Student: What surface of the target does this nanobody cover?

Tutor: A largely helical face of coenzyme PQQ synthesis protein D (PqqD) from Bacillales, with neighbouring strands and loops, where hydrophobic patches lie among charged residues. The structures are computed, and each effect on binding is a judgement from the modelled interface, not a measurement.

Student: Here is the target: MIRRKKNLLEMVPVLKDNLKIDHENQRLIVPRTNLIERFSVRFLKQPSERKIQLDDLGFFVIRHIDGKSTVLELANVVETKLGDKASPVLERLVTFLSILESYDWLKWKEK

And the starting nanobody: EVQLVESGGGLVKPGGSLRLSCAASGFSVSPQIMAWFRQAPGKEREFVSAITARGIQLYADSVKGRFTISRDNAKNSLYLQMNSLRAEDTAVYYCAAPALDINNPDFAYWGQGTLVTVSS

Predicted starting complex, target first:
């Protein structure tokens, strides 16, 4: 076996520091912070933040990303609380977290 | 048009090895998660392995330690190295990619599959 990289189930998802969670409206708030984005806010009347609407399942997952729980632990929480509404839990969870990673809104750390 | 084409399936004896390939066209494999699934006759499709944009790997318990997922960005391809094959690994293997929709986090793109048969 080649030197094993850590399995994704054992990794801890962590939301990037600059994100905020809007609990009232179930939104992820992503600030516009790079140079081009800051100019668009100042001169083109763009909002300083992007507001990303989440459905109930996506918001539930976001609320439980605590920087301490592994992907496996999070999958167990989702399955326990939401049951059939979340099936298939692992496929959907991994895909959701990976989309956040693709947008650079999430990073991984080892436990 | 997005296409995923699997290859490398075949007949192999228990304990043998096989390497599956998935050639992608119409999109790049490098900035997103890619996955392998399998479906045995009469069973539901099941997750096998995935690799994230940053190269972090995920394996189903049934294949952990025996299968290795990898990606070759230059060839725009995904691979699955399967070692220590068992009869229960017999299935059609599929390569999959998501549509990158945060409110619909499903694998949306699928290949036609490649058959792996593990038999004496």
């Amino acid at each position: 076996m080649i030197r094993r990289k850590k399995n994704l189930l054992e990794m801890v998802p962590v939301l990037k520091d600059n994100l905020k969670i809007d609990h009232e409206n179930q939104r992820l708030i992503v600030p516009r912070t790079n140079l081009i984005e800051r100019f668009s806010v100042r001169f083109l009347k763009q909002p300083s933040e992007r507001k990303i609407q989440l459905d109930d399942l996506g918001f539930f997952v976001i609320r439980h990303i605590d920087g301490k729980s592994t992907v496996l632990e999070l999958a167990n929480v989702v399955e326990t609380k939401l049951g059939d509404k979340a099936s298939p839990v692992l496929e959907r969870l991994v895909t959701f977290l990976s989309i956040l990673e693709s947008y650079d809104w999430l990073k991984w750390k080892e436990k | 048009e997005v296409q995923l084409v699997e290859s490398g399936g075949g007949l192999v004896k228990p304990g043998g090895s096989l390497r599956l390939s998935c050639a992608a066209s119409g999109f790049s494999v490098s900035p997103q998660i890619m996955a392998w699934f399998r479906q045995a006759p009469g069973k539901e499709r099941e997750f096998v392995s995935a690799i994230t944009a940053r190269g972090i790997q995920l394996y189903a318990d049934s294949v952990k330690g025996r299968f290795t997922i990898s990606r070759d960005n230059a060839k725009n391809s995904l691979y699955l190295q399967m070692n220590s094959l068992r009869a229960e690994d017999t299935a059609v293997y599929y390569c999959a990619a998501p549509a990158l929709d945060i409110n619909n986090p499903d694998f949306a793109y699928w290949g036609q599959g490649t058959l792996v048969t593990v038999s004496s």

Numbering runs sequentially along each chain, without an antibody scheme. What does F107->D do?

Tutor: In the binder's CDR3, F107 only grazes target T95. The edit is predicted to weaken binding relative to the baseline, our best design so far. No reliable pose emerges, but a charge may be unwelcome at this edge.

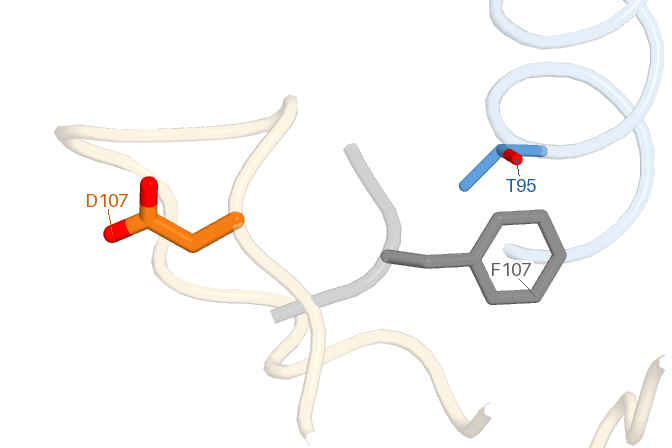
F107->D overlaid on the baseline pose near target T95, with the old side chain gray, the new one orange and target residues blue. Throughout, dashed lines are the polar contacts of just the one model drawn; the text follows the consensus of the predictions, so the two can differ.

Student: What about Q57->S + L58->I?

Tutor: In CDR2, Q57 pairs its backbone with that of target L8, while L58 rests on target L8, L9 and V94. Predicted affinity is lower. The mutant's placement is uncertain, and neither edit can be blamed alone.

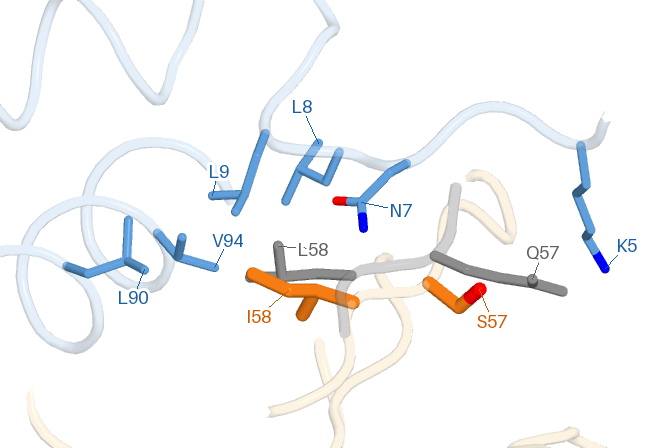
Q57->S + L58->I near target L8, L9 and V94.

Student: And P105->D?

Tutor: This CDR3 proline lies against T95 and F96 on a target helix. The mutant is expected to be a weaker binder. It has no dependable pose, though a carboxylate plausibly suits that nonpolar contact poorly.

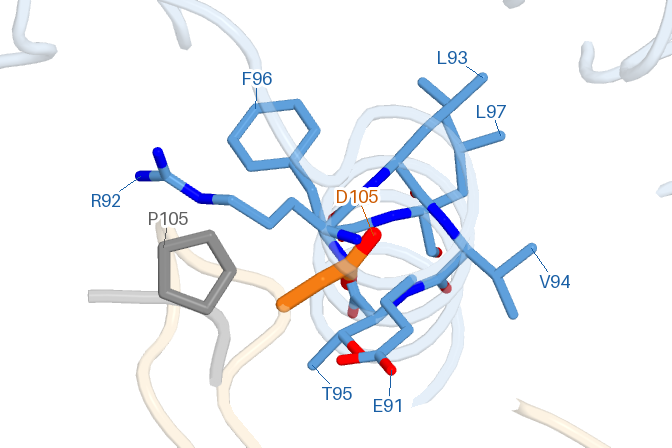
P105->D overlaid on the baseline pose beside target T95 and F96.

Student: What happens with Q57->T?

Tutor: Q57 makes that backbone hydrogen bond to target L8. The modelled interaction gets stronger, so T57 joins the baseline. The bond persists, while binder T52 loses its hydrogen bond to target E101 and binder L58 leaves target L8. Contacts don't explain the gain; perhaps threonine favors an extended backbone.

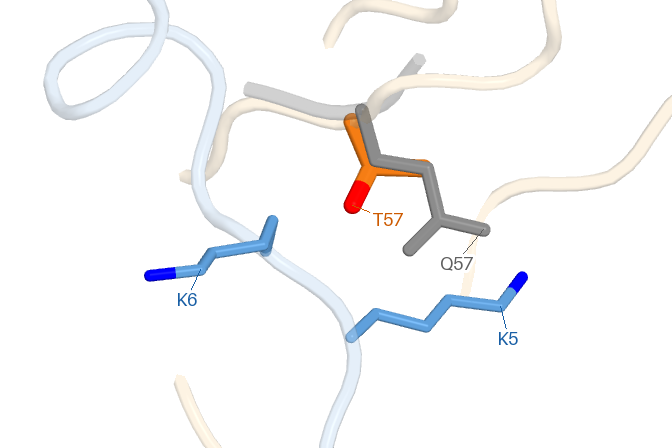
Q57->T near target K5 and K6.

Student: How does P31->S fare?

Tutor: P31, in CDR1, hydrogen-bonds through its backbone to target S102. Predicted affinity is much higher, and S31 is kept. That bond remains, and binder T52 and the A53 backbone now hydrogen-bond to target E101. Releasing proline's constraint may let the neighbouring loops settle.

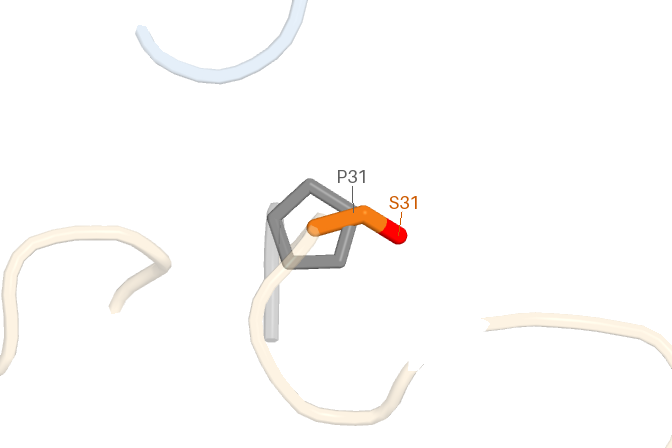
P31->S, with no target residue near enough to draw.

Student: What about R54->P?

Tutor: In CDR2, R54 contacts target E101 by packing and a backbone hydrogen bond, forms a salt bridge with D104, and sits near the like-charged K16. Predicted binding is about unchanged, so the baseline stands. Proline still touches E101, but the loop's hydrogen bonds there and the salt bridge disappear. Relief from repulsion may offset those losses.

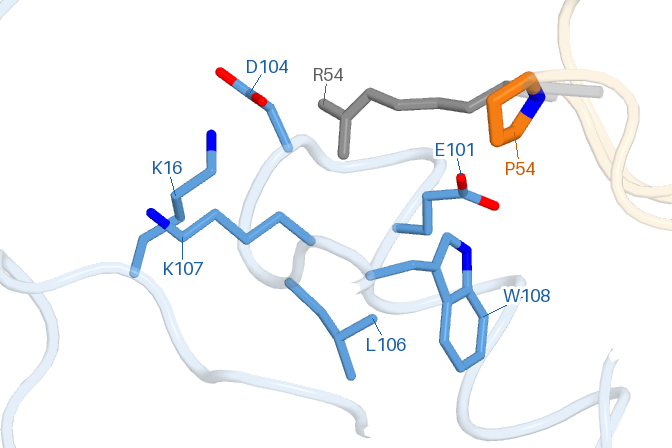
R54->P among target K16, E101 and D104.

Student: And I102->F?

Tutor: I102, in CDR3, nestles among target L54, F96 and L100. The edit is predicted to weaken binding greatly. The ring leaves target L54 and adds I52, I99, Y103 and W105, but its bulk probably fits the pocket badly despite the wider reach.

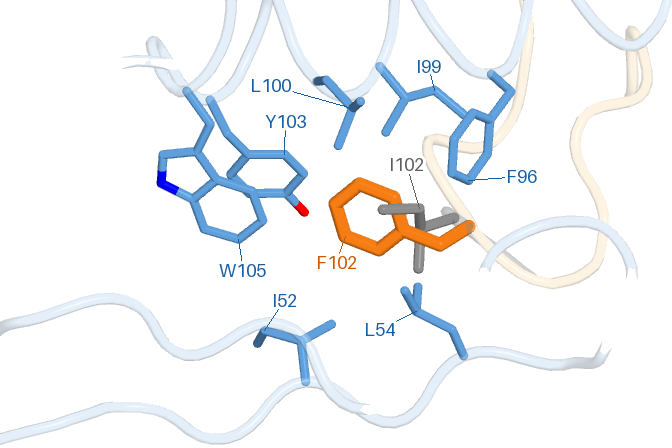
I102->F among target I52, L54, F96, L100 and W105.

Student: What does I56->F + N104->G do?

Tutor: CDR2's I56 sits against target L8, M11 and W108, while CDR3's N104 has no lasting contact. The modelled interaction gets much weaker. F56 also reaches target K6, but binder T52 and A53 lose their bonds to target E101. The ring may displace CDR2, or glycine may loosen CDR3.

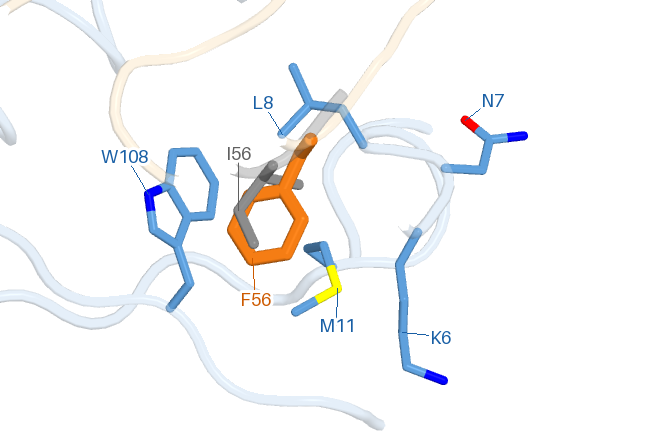
I56->F beside target K6, L8, M11 and W108.

Student: How about N103->Q?

Tutor: N103, in CDR3, hydrogen-bonds to the target backbone at Q53 and D55 and touches L54. This mutant is expected to be a far weaker binder. It cannot be placed reliably; glutamine may be too long for those bonds.

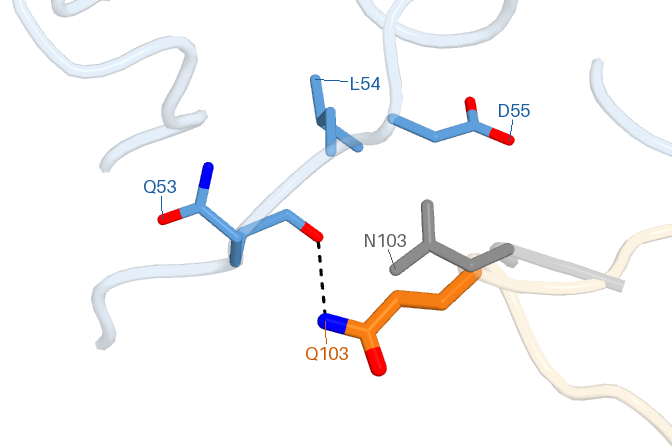
N103->Q beside target Q53, L54 and D55.

Student: And I56->L?

Tutor: I56 occupies the target patch of L8, M11 and W108. Predicted affinity drops. Leucine keeps those contacts and adds K6, but the bonds from binder T52 and A53 to target E101 vanish. Its different branching may shift the loop.

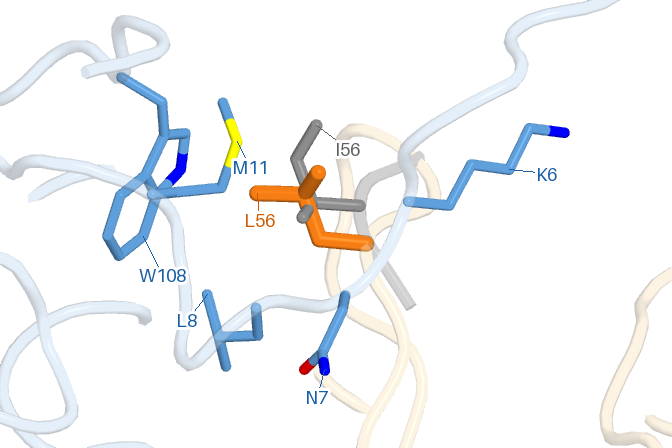
I56->L beside target K6, L8, M11 and W108.

Student: What about I33->P + F107->N?

Tutor: CDR1's I33 leans on target S98, and F107 brushes target T95. The pair is predicted to weaken binding sharply, leaving no trustworthy pose. Proline might distort CDR1, but its effect is not isolated.

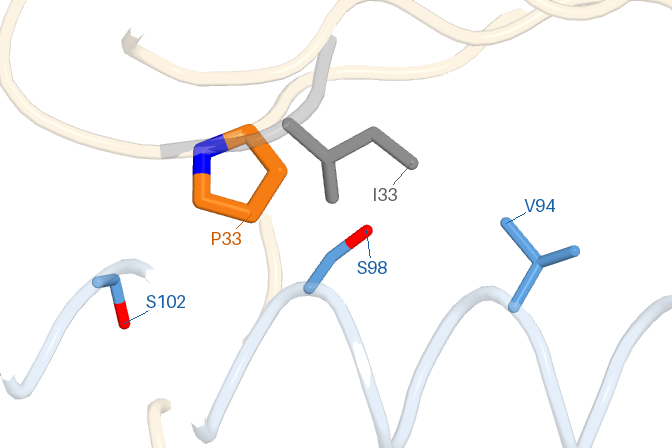
I33->P near target V94, S98 and S102.

Student: What comes of R54->K + D106->E?

Tutor: R54 contacts target E101 and D104 near K16, and CDR3's D106 forms a salt bridge with target R92. The mutant is expected to be a stronger binder, and both edits are kept. K54 holds target E101 and gains W108, losing both the D104 bridge and the closeness to K16. E106 retains the R92 bridge, and binder I102 gains target I99. Less repulsion or better packing may help, though either edit could be responsible.

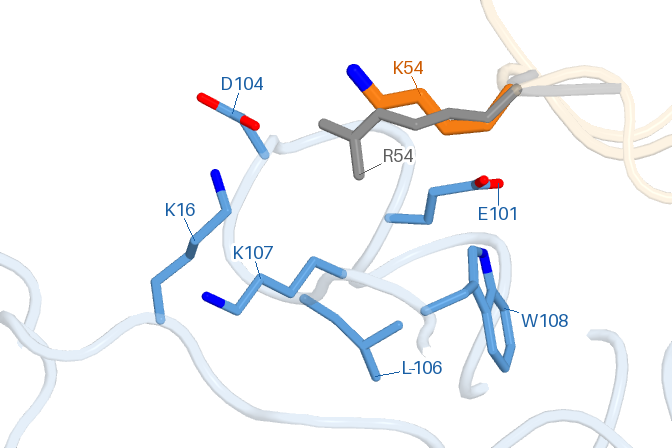
R54->K among target K16, E101, D104 and W108.

Student: And Q32->R?

Tutor: Q32, in CDR1, has only glancing contact with target S102. The edit is predicted to strengthen binding and enters the baseline. Arginine hardly touches S102 either, but binder L100 now packs against target I99 and S102, suggesting an indirect benefit.

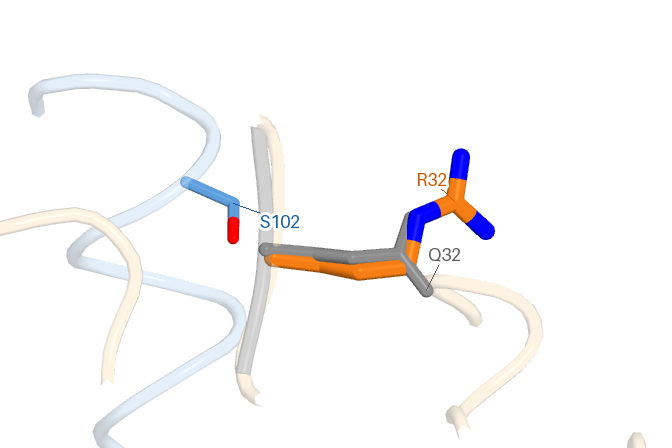
Q32->R near target S102.

Student: What does I56->Y do?

Tutor: I56 still rests on target L8, M11 and W108. The modelled interaction gets weaker. Tyrosine keeps these and reaches K6, while binder P105 loses contact with target R92. As with phenylalanine and leucine, reaching K6 may reflect a poorer fit than isoleucine's.

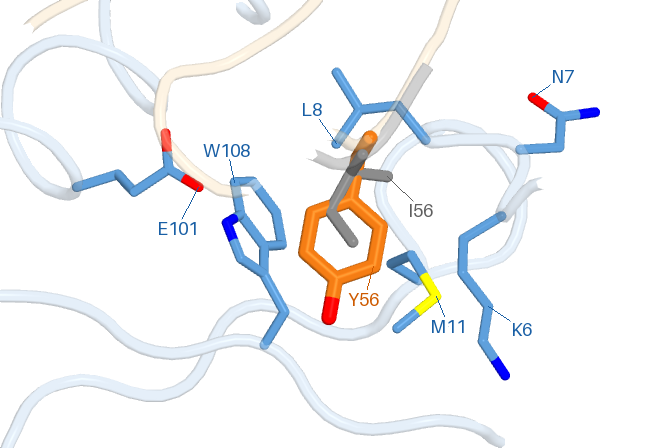
I56->Y beside target K6, L8, M11 and W108.

Student: How about A53->K?

Tutor: In CDR2, A53 bonds through its backbone to target E101. Predicted affinity is essentially level, so alanine stays. Lysine adds packing on target E101, a hydrogen bond to the S102 backbone and a salt bridge with D104. However, binder T52 loses its bond to E101 and K54 its packing there, so the changes may cancel.

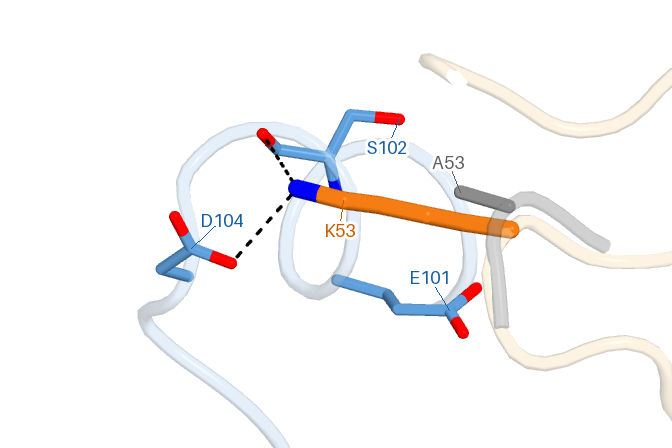
A53->K beside target E101, S102 and D104.

Student: And R32->F + D101->N?

Tutor: Binder R32 skims target S102, and CDR3's D101 skims target I99. Predicted affinity is far lower. F32 packs against S102, but binder L100 loses its packing on target I99 and S102, and binder P98 leaves target T95. Either edit might unsettle CDR3.

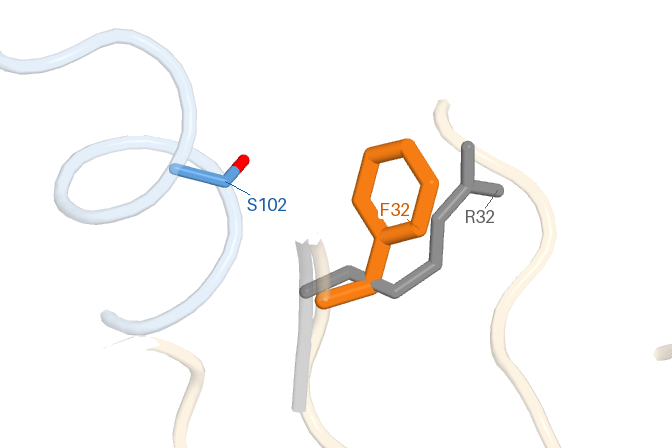
R32->F near target S102.

Student: Which design is best overall?

Tutor: The one carrying P31->S + Q32->R + R54->K + Q57->T + D106->E. It is expected to bind far more strongly than the start, and its interface is confidently modelled.

Its sequence is: EVQLVESGGGLVKPGGSLRLSCAASGFSVSSRIMAWFRQAPGKEREFVSAITAKGITLYADSVKGRFTISRDNAKNSLYLQMNSLRAEDTAVYYCAAPALDINNPEFAYWGQGTLVTVSS

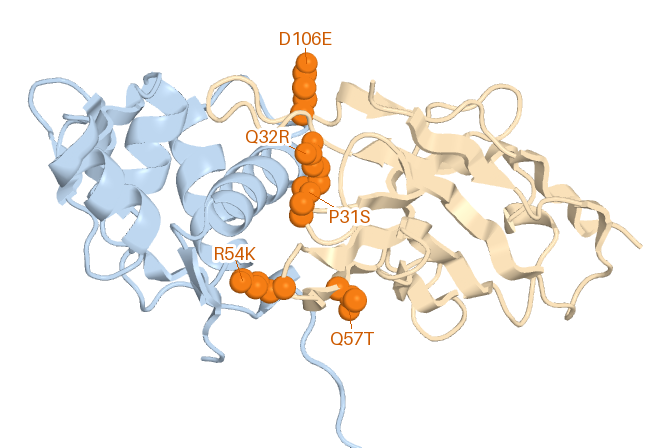
The final complex, with the target pale blue, the binder pale orange and side chains that differ from the start as orange spheres.

Student: What does this target want from a binder?

Tutor: The predictions favor closely fitted hydrophobic side chains: binder I102 among target L54, F96, I99 and L100, binder I56 on target L8, M11 and W108, and binder P105 against target T95 and F96. They also favor short polar contacts, from binder N103 to the target backbone at Q53 and D55, and from binder T52 and the A53 backbone to target E101.

Around these, they prefer serine at binder position 31, arginine at 32, threonine at 57, and lysine at 54 together with glutamate at 106. A salt bridge to target D104 appears optional. They argue against aromatics at 56 or 102, leucine at 56, glutamine at 103 and aspartate at 105 or 107. On this surface, fit seems to matter more than extra contacts.